Side-chain changes in a nanobody designed against a Naegleria A/B barrel protein

A surface that mixes nonpolar patches with charged side chains and exposed backbone poses a chemical problem: a binder must cover the greasy parts without leaving the polar groups unpartnered. The site studied here, on a stress-response A/B barrel domain-containing protein from Naegleria, was of this kind, formed mainly by a helical stretch and the loop following it. All structures and binding outcomes described here were predicted, and none was measured.

Target sequence: MSKKVDHVVFFKLREVSEEKEKELMEELNALPSKIEGVQTLTFGRNITPERAKGYNYALRATFDSREIIQKYAIHPDHVKVATKLKELFEAPPICLDWEY

Starting nanobody: EVQLVESGGGLVQAGDSLRLSCTASGRTELYFAMAWFRQAPGKEREFVSVITVNGRYTDYADSVRGRFSISADSAKNTVYLQMNSLKPEDTAVYYCAVPPWWNFDVRSADGPYHHWGQGTQVTVSS

The predicted pose of the binder on its target:
């Protein structure tokens, strides 16, 4: 059985309207159904800011294998929402990928 | 794939200014930041400055803070490094680089940077 990948990203995002936030969450939640090899994805607002050093959102996804990391990164549906997210960056995100 | 082309290097005297440019082409939508590094003869490549493509975050090495200024023209996919009050210690080959989406330490040359330009020589005589 090939190893799966957890993909985690921490963001510092500019504050946006509740409507814009919902739109981003809906777009991100749709990615598992659009991108082969993406099993799950969650994106949420940090609820424990005291130790987060200003990081206010996080994304976690599970991929079928390490080959999916790049497929996901360059996939048109991911690039579309990532382009919206990068306009909101207040700092570089932190990204980790590990196998299990 | 992305291609990076630096320009603007040259020979100048201490106290002079230079403006470097880095123009990106190809799959530029895949990157969120662009950085400058430099390498002096016999030394390791070191971080100089970084900017997010939206222009909202910049950072500088302590050795250049207050003298160098990074900016971006997103319409041209171009990042500029304005280098003022140049010193002989600034002599180096200057490289631009972009990080990949999936792993990132913007200040480390050993880390996530996948794509580098060919470099442009800056020489500051005393």
């Amino acid at each position: 059985m090939s190893k799966k990948v957890d993909h985690v990203v921490f963001f510092k995002l500019r504050e946006v309207s509740e409507e814009k936030e919902k739109e981003l969450m809906e777009e991100l939640n749709a990615l598992p159904s659009k991108i082969e090899g993406v099993q799950t994805l969650t994106f949420g607002r940090n609820i424990t800011p005291e130790r987060a050093k200003g990081y206010n959102y996080a994304l976690r996804a599970t991929f079928d294998s390490r080959e999916i990391i790049q497929k996901y990164a360059i996939h048109p549906d991911h690039v579309k929402v990532a382009t919206k997210l990068k306009e909101l960056f207040e700092a570089p995100p932190i990204c980790l990928d590990w196998e299990y | 794939e992305v291609q990076l082309v630096e320009s603007g290097g040259g020979l100048v005297q201490a106290g002079d200014s230079l403006r470097l440019s880095c123009t990106a082409s190809g799959r530029t939508e895949l990157y969120f930041a662009m950085a400058w590094f430099r390498q002096a003869p016999g030394k390791e490549r070191e971080f100089v400055s970084v900017i997010t493509v939206n222009g909202r975050y910049t950072d500088y090495a302590d050795s250049v803070r207050g003298r160098f200024s990074i900016s971006a023209d997103s319409a041209k996919n171009t990042v500029y490094l304005q280098m003022n009050s140049l010193k002989p210690e600034d002599t180096a080959v200057y490289y631009c680089a972009v990080p990949p989406w999936w792993n990132f330490d913007v200040r480390s040359a050993d880390g996530p940077y996948h794509h580098w330009g060919q470099g442009t020589q800056v020489t500051v005589s005393s």

Numbering runs sequentially along each chain and follows no antibody scheme. Every mutation was made in the nanobody, on the best design so far (the incumbent).

Trial 1 made Y57F in CDR2, where the tyrosine lay against the target's loop residues E90, A91 and P92. The variant scored level with the incumbent, which stayed. Phenylalanine lost E90 but still covered A91 and P92, suggesting that the hydroxyl was dispensable.

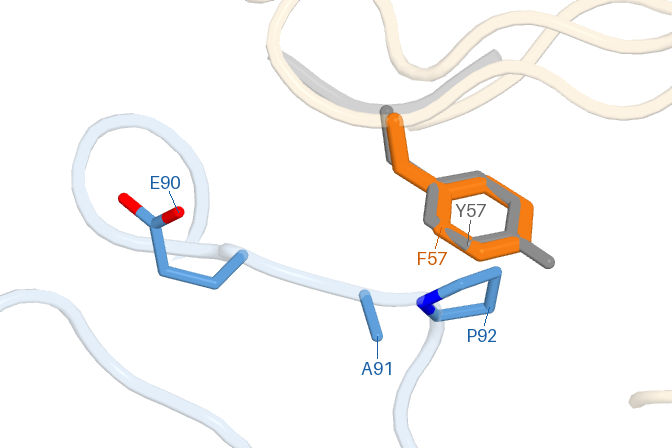
Y57F beside target E90, A91 and P92, with the old side chain gray, the new one orange and target residues blue. Only one of the repeated predictions is pictured each time, with dashes for its possible hydrogen bonds; the description keeps to bonds found in a majority of the models.

Trial 2 replaced the same loop-covering tyrosine through Y57I. This scored far below the incumbent, and the nanobody could no longer be placed reliably. Hydrophobicity alone was evidently insufficient; a flat ring probably fits the target's alanine and proline better than a branched chain.

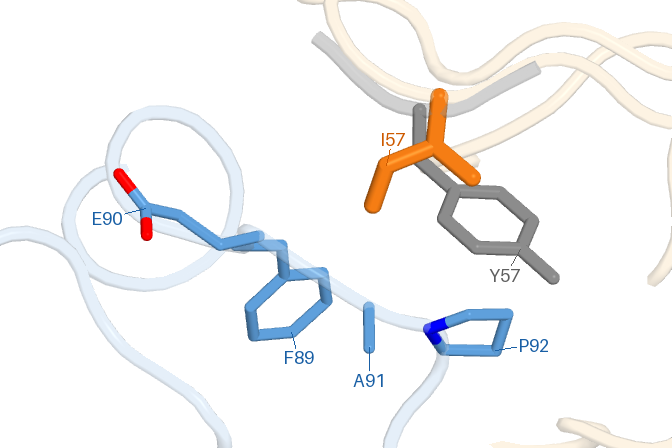
Y57I with target F89, E90, A91 and P92.

Trial 3 combined F32S in CDR1 with W101K and N103S in CDR3. F32 had touched target K86, F89, P92 and P93, W101 had met target A82, K86 and F89, and N103 had no lasting contact. The combination scored below the incumbent and gave no dependable binding model. A new lysine near the target's K86 could be unfavorable, but two rings had been removed together and the cause was not isolated.

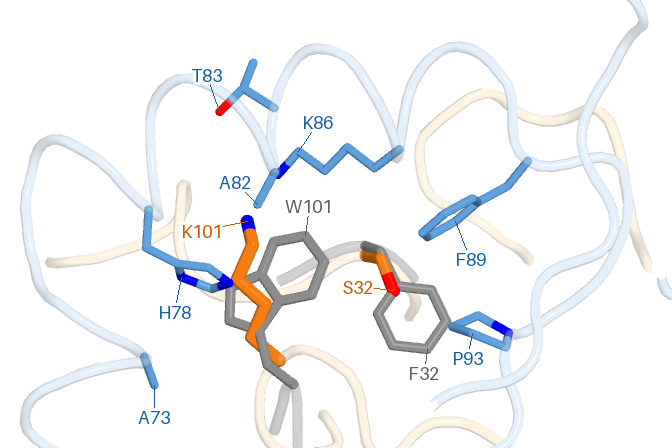
W101K and F32S with target residues including A82, K86, F89 and P93.

Trial 4 introduced L30Y, V106I and Y113G. L30 had rested on target I74 and V106 on target P92, while Y113 made no regular contact. The score was essentially unchanged, and none was kept. Y30 met target V79 instead and I106 stayed on P92, so both positions appeared to have room for a larger side chain.

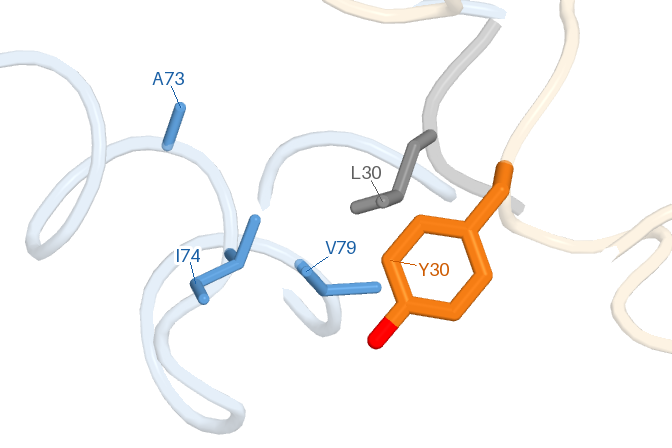
L30Y near target A73, I74 and V79.

Trial 5 joined Y57T, W101R and F104M, altering the ring on the target's loop, the tryptophan beside target A82, K86 and F89, and a phenylalanine that grazed target P92 and P93. The variant scored far below the incumbent, with its placement left uncertain. Another β-branched residue at 57 echoed trial 2, although any of the three lost rings could have contributed.

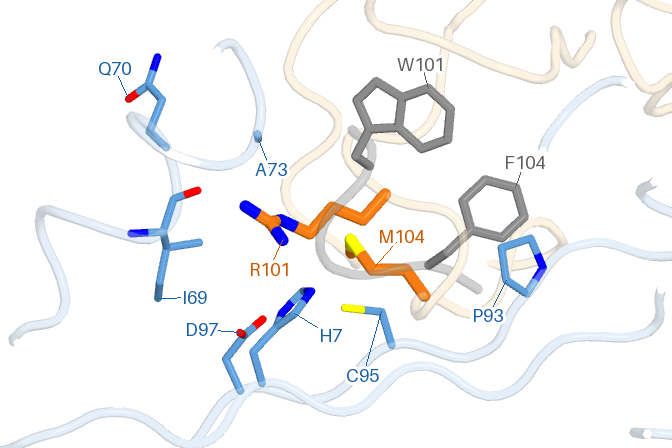
W101R and F104M, with the variant laid onto the earlier design's pose, near target residues including I69, A73, P93 and C95.

Trial 6 tested W102F, at a CDR3 tryptophan in contact with target I69 and A73. It scored about even with the incumbent and was not adopted. Phenylalanine reached both residues, so a single ring seemed enough for this nonpolar patch.

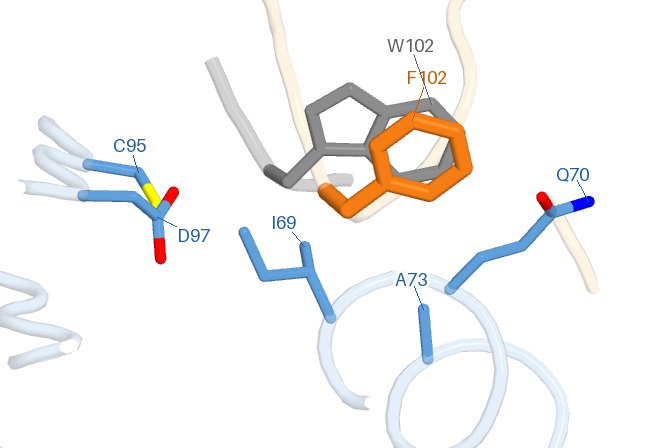
W102F with target residues including I69, Q70 and A73.

Trial 7 comprised T52L, W101F and Y113D. Of the old residues, only W101 consistently touched the target, at A82, K86 and F89. This variant scored above the incumbent and replaced it. L52 now reached target F89 and A91, F101 settled against target H78 and A82, and D113 made no regular contact. The binder's F104 also gained target V9, while its N54 lost a hydrogen bond to the backbone of target E87. The new nonpolar contact from leucine was a plausible source of the gain, though it was not tested alone.

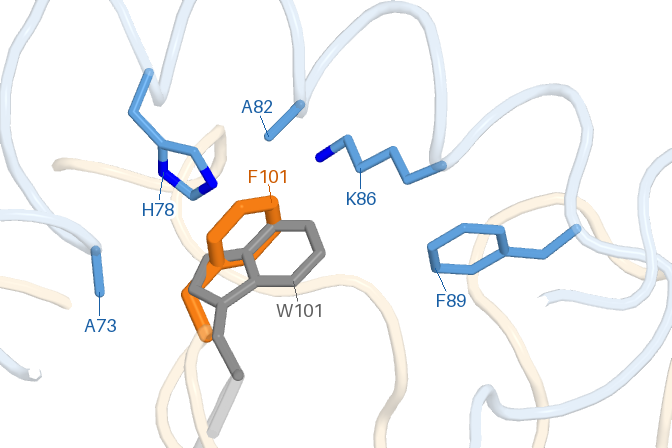
W101F with target A73, H78, A82, K86 and F89.

Trial 8 made V53T, Y57W and S108D. In the new incumbent, Y57 covered target A91 and P92, and neither V53 nor S108 held a contact. The set scored above the incumbent and was carried forward. W57 spanned target E90, A91 and P92, T53 brushed target K86, and D108 stayed unengaged. N54 recovered its bond to E87, whereas V106 left P92. The broader indole may have covered the loop better, but the three mutations shared the credit.

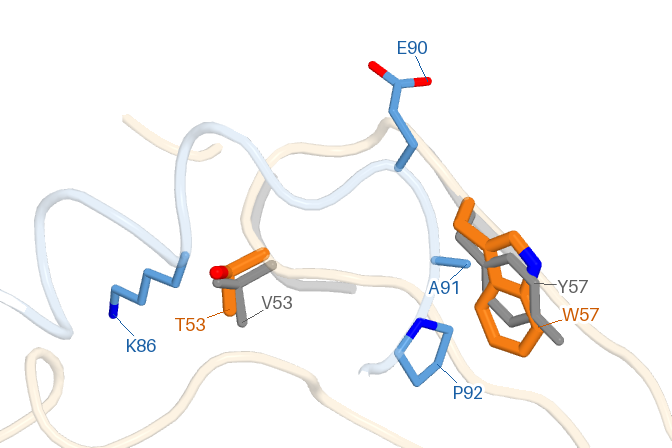
Y57W and V53T with target K86, E90, A91 and P92.

Trial 9 applied L52S, T53A and W57F in CDR2. L52 had lain against target F89, A91 and P92, T53 lightly against K86, and W57 across E90 to P92. The result scored far below the incumbent, and no reliable complex emerged. Since phenylalanine at 57 had been tolerated earlier, losing the leucine was the stronger suspect, perhaps compounded by shrinking its neighbors.

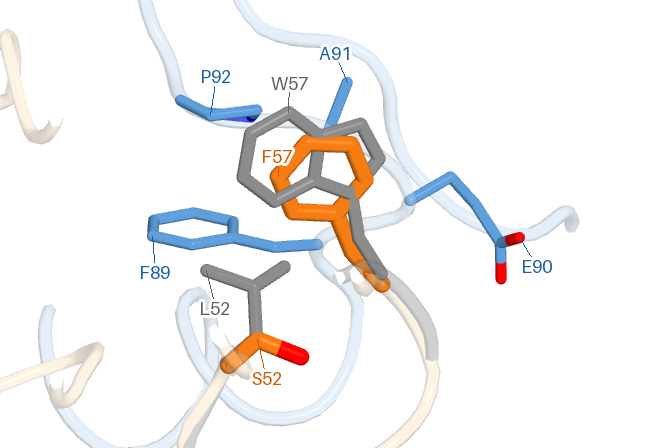
W57F and L52S with target F89, E90, A91 and P92.

Trial 10 brought together T28N, L52F and F104R. T28 had a backbone hydrogen bond with target K86, L52 sat on the target's loop, and F104 touched target P93 and C95. It scored far below the incumbent. N28 and F52 preserved the earlier contacts and F101 gained target K86, but R104 no longer engaged the target. A charge in place of a ring on this nonpolar patch was the likeliest cost, though crowding by F52 could not be excluded.

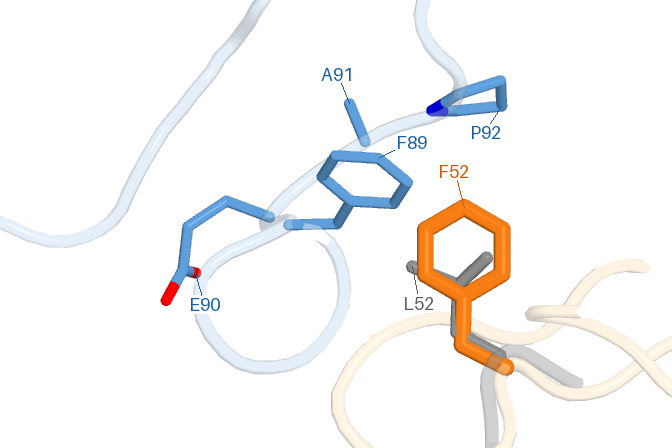
L52F with target F89, E90, A91 and P92.

Trial 11 restored tryptophan with F101W, where the phenylalanine touched target H78. The two designs scored alike, so F101 remained. W101 contacted target A73, H78, A82 and K86 and hydrogen-bonded to the A73 backbone, yet these additions brought no predicted benefit. Either ring seemed to serve, which suggested that the gain in trial 7 came from its other mutations.

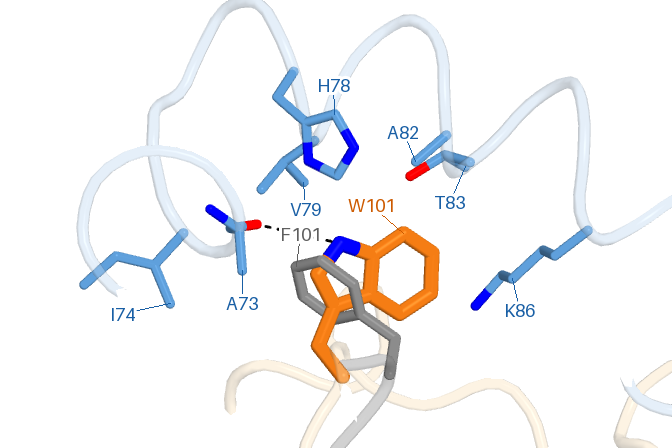
F101W with target residues including A73, H78, A82 and K86.

Trial 12 made N54E, at a CDR2 asparagine hydrogen-bonded to the backbone of target K86, E87 and F89. The mutant scored below the incumbent. All three bonds disappeared, leaving E54 merely resting against E87. Backbone carbonyls exposed at the end of a helix need a donor, which an amide supplies and a carboxylate does not; the extra length and the like charge of E87 may also have hurt.

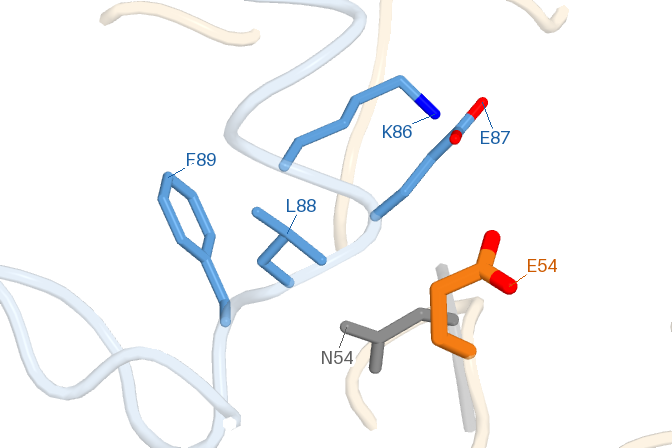
N54E with target K86, E87, L88 and F89.

Trial 13 altered CDR1 with L30V, Y31W and F32H. L30 had touched target V79, Y31 had a backbone hydrogen bond with target K86, and F32 met K86 and F89. Together they scored below the incumbent. W31 kept the bond, but V30 only skimmed V79 and H32 retained just K86. L52 also lost F89, and N54 its bond to E87. Thinner coverage of V79 and F89 may explain the decline, which could not be assigned to one mutation.

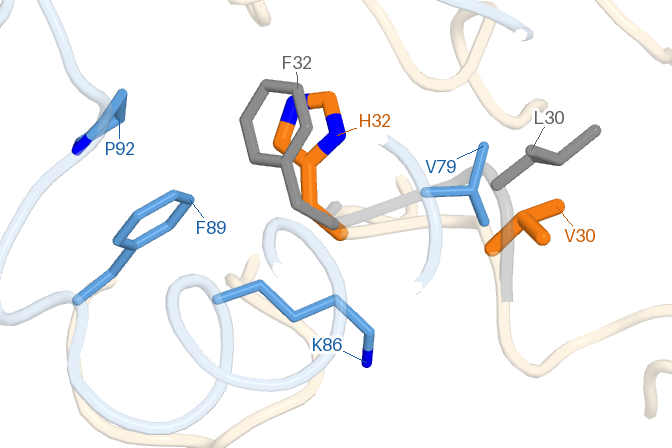
F32H and L30V with target V79, K86, F89 and P92.

Trial 14 tested P99I, at a CDR3 proline with no persistent target contact. The variant scored above the incumbent and took its place. I99 did not engage the target either, but the binder's F32 and V106 both regained target P92. The effect was presumably indirect, perhaps through a change in how CDR3 was shaped or supported.

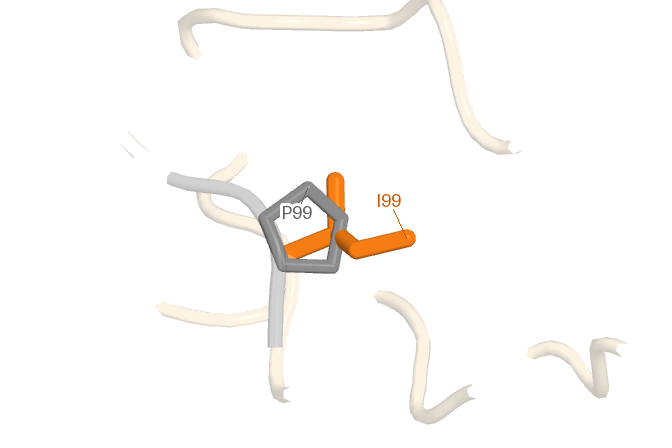
P99I, with no target residue close enough to be drawn.

Trial 15 combined F32M, L52N and W57I, three positions that converged on target P92 and together also covered K86, F89, E90 and A91. The design scored far below the incumbent. I57 still lay along the loop, but M32 only grazed K86 and F89, N52 kept just a faint contact with F89, and V106 lost P92. The nonpolar cluster around the loop had probably been weakened from several sides.

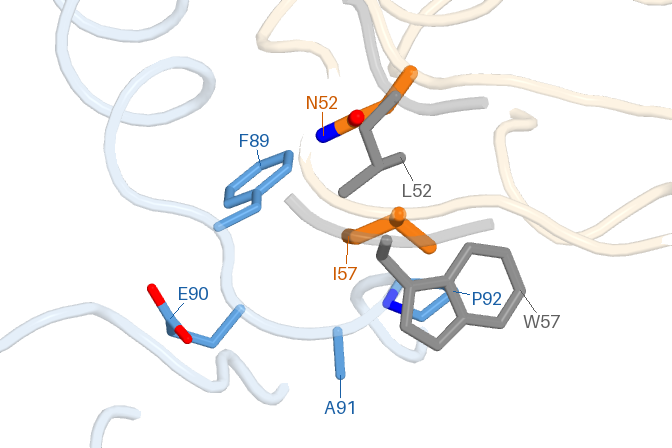
W57I and L52N with target F89, E90, A91 and P92.

Trial 16 introduced F32S, N103S and D110N. F32 touched target K86, F89 and P92, while the other two had no stable contacts. The variant scored on a par with the incumbent, which was retained. S32 kept only K86, and S103 and N110 remained unengaged. The ring at 32 was thus dispensable here, possibly because L52 and W57 covered the loop. This also cast suspicion on W101K in trial 3, although that background differed.

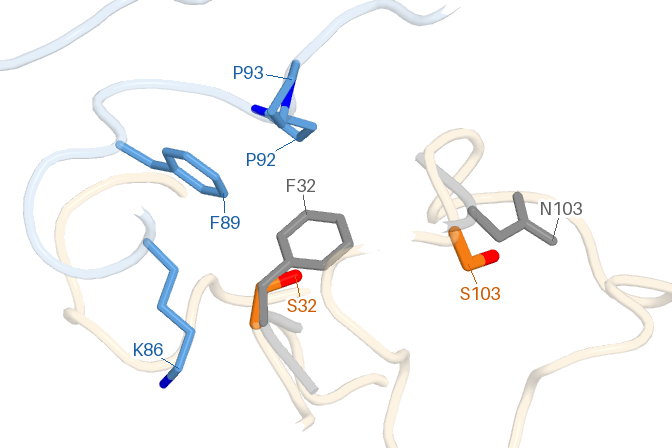
F32S and N103S with target K86, F89, P92 and P93.

Trial 17 made N54Q, W57F and F101I. N54 had bonded to the backbone of target K86 and F89, W57 covered E90 to P92, and F101 met target H78, V79 and A82. The score fell below the incumbent's. Q54 leaned on target E87 without those bonds, F57 lost E90, and I101 exchanged H78 for K86, while F104 gained target F89. Glutamine retains an amide, so the missing bonds suggested that asparagine's shorter reach mattered, though the other mutations may have contributed.

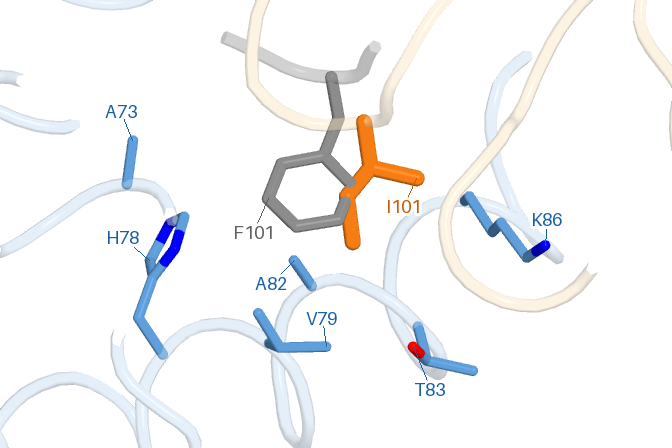
F101I with target residues including H78, V79, A82 and K86.

The best design overall was that of trial 14, carrying T52L, V53T, Y57W, P99I, W101F, S108D and Y113D. It scored far above the starting nanobody, and its interface was predicted with confidence.

Final nanobody: EVQLVESGGGLVQAGDSLRLSCTASGRTELYFAMAWFRQAPGKEREFVSVILTNGRWTDYADSVRGRFSISADSAKNTVYLQMNSLKPEDTAVYYCAVIPFWNFDVRDADGPDHHWGQGTQVTVSS

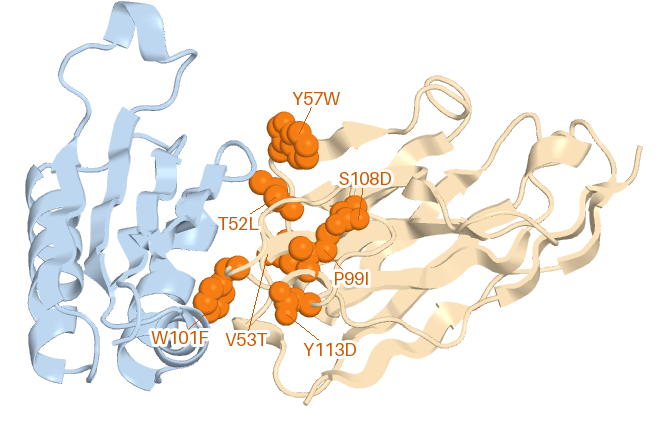
The final complex, with the target pale blue, the binder pale orange and side chains that differ from the start as orange spheres.

The predictions favored a binder that covered the target's F89 to P92 loop with an aromatic ring at 57 and leucine at 52, and offered the backbone of target K86 and F89 a short amide, asparagine, at 54. Along the target's helical surface, phenylalanine and tryptophan served equally at 101 and 102, while phenylalanine at 104 covered target P93 and C95. Isoleucine was preferred to proline at 99, despite lying outside the contact surface. The binder's R56 formed a salt bridge with target E90 close to the like charge of target R14, but was never varied. Positions 30, 32 and 106 tolerated some change. The clearest substitutions to avoid were isoleucine at 57 and glutamate at 54; on the weaker evidence of combined mutations, the predictions also disfavored small polar residues at 52 and positive charges at 101 or 104.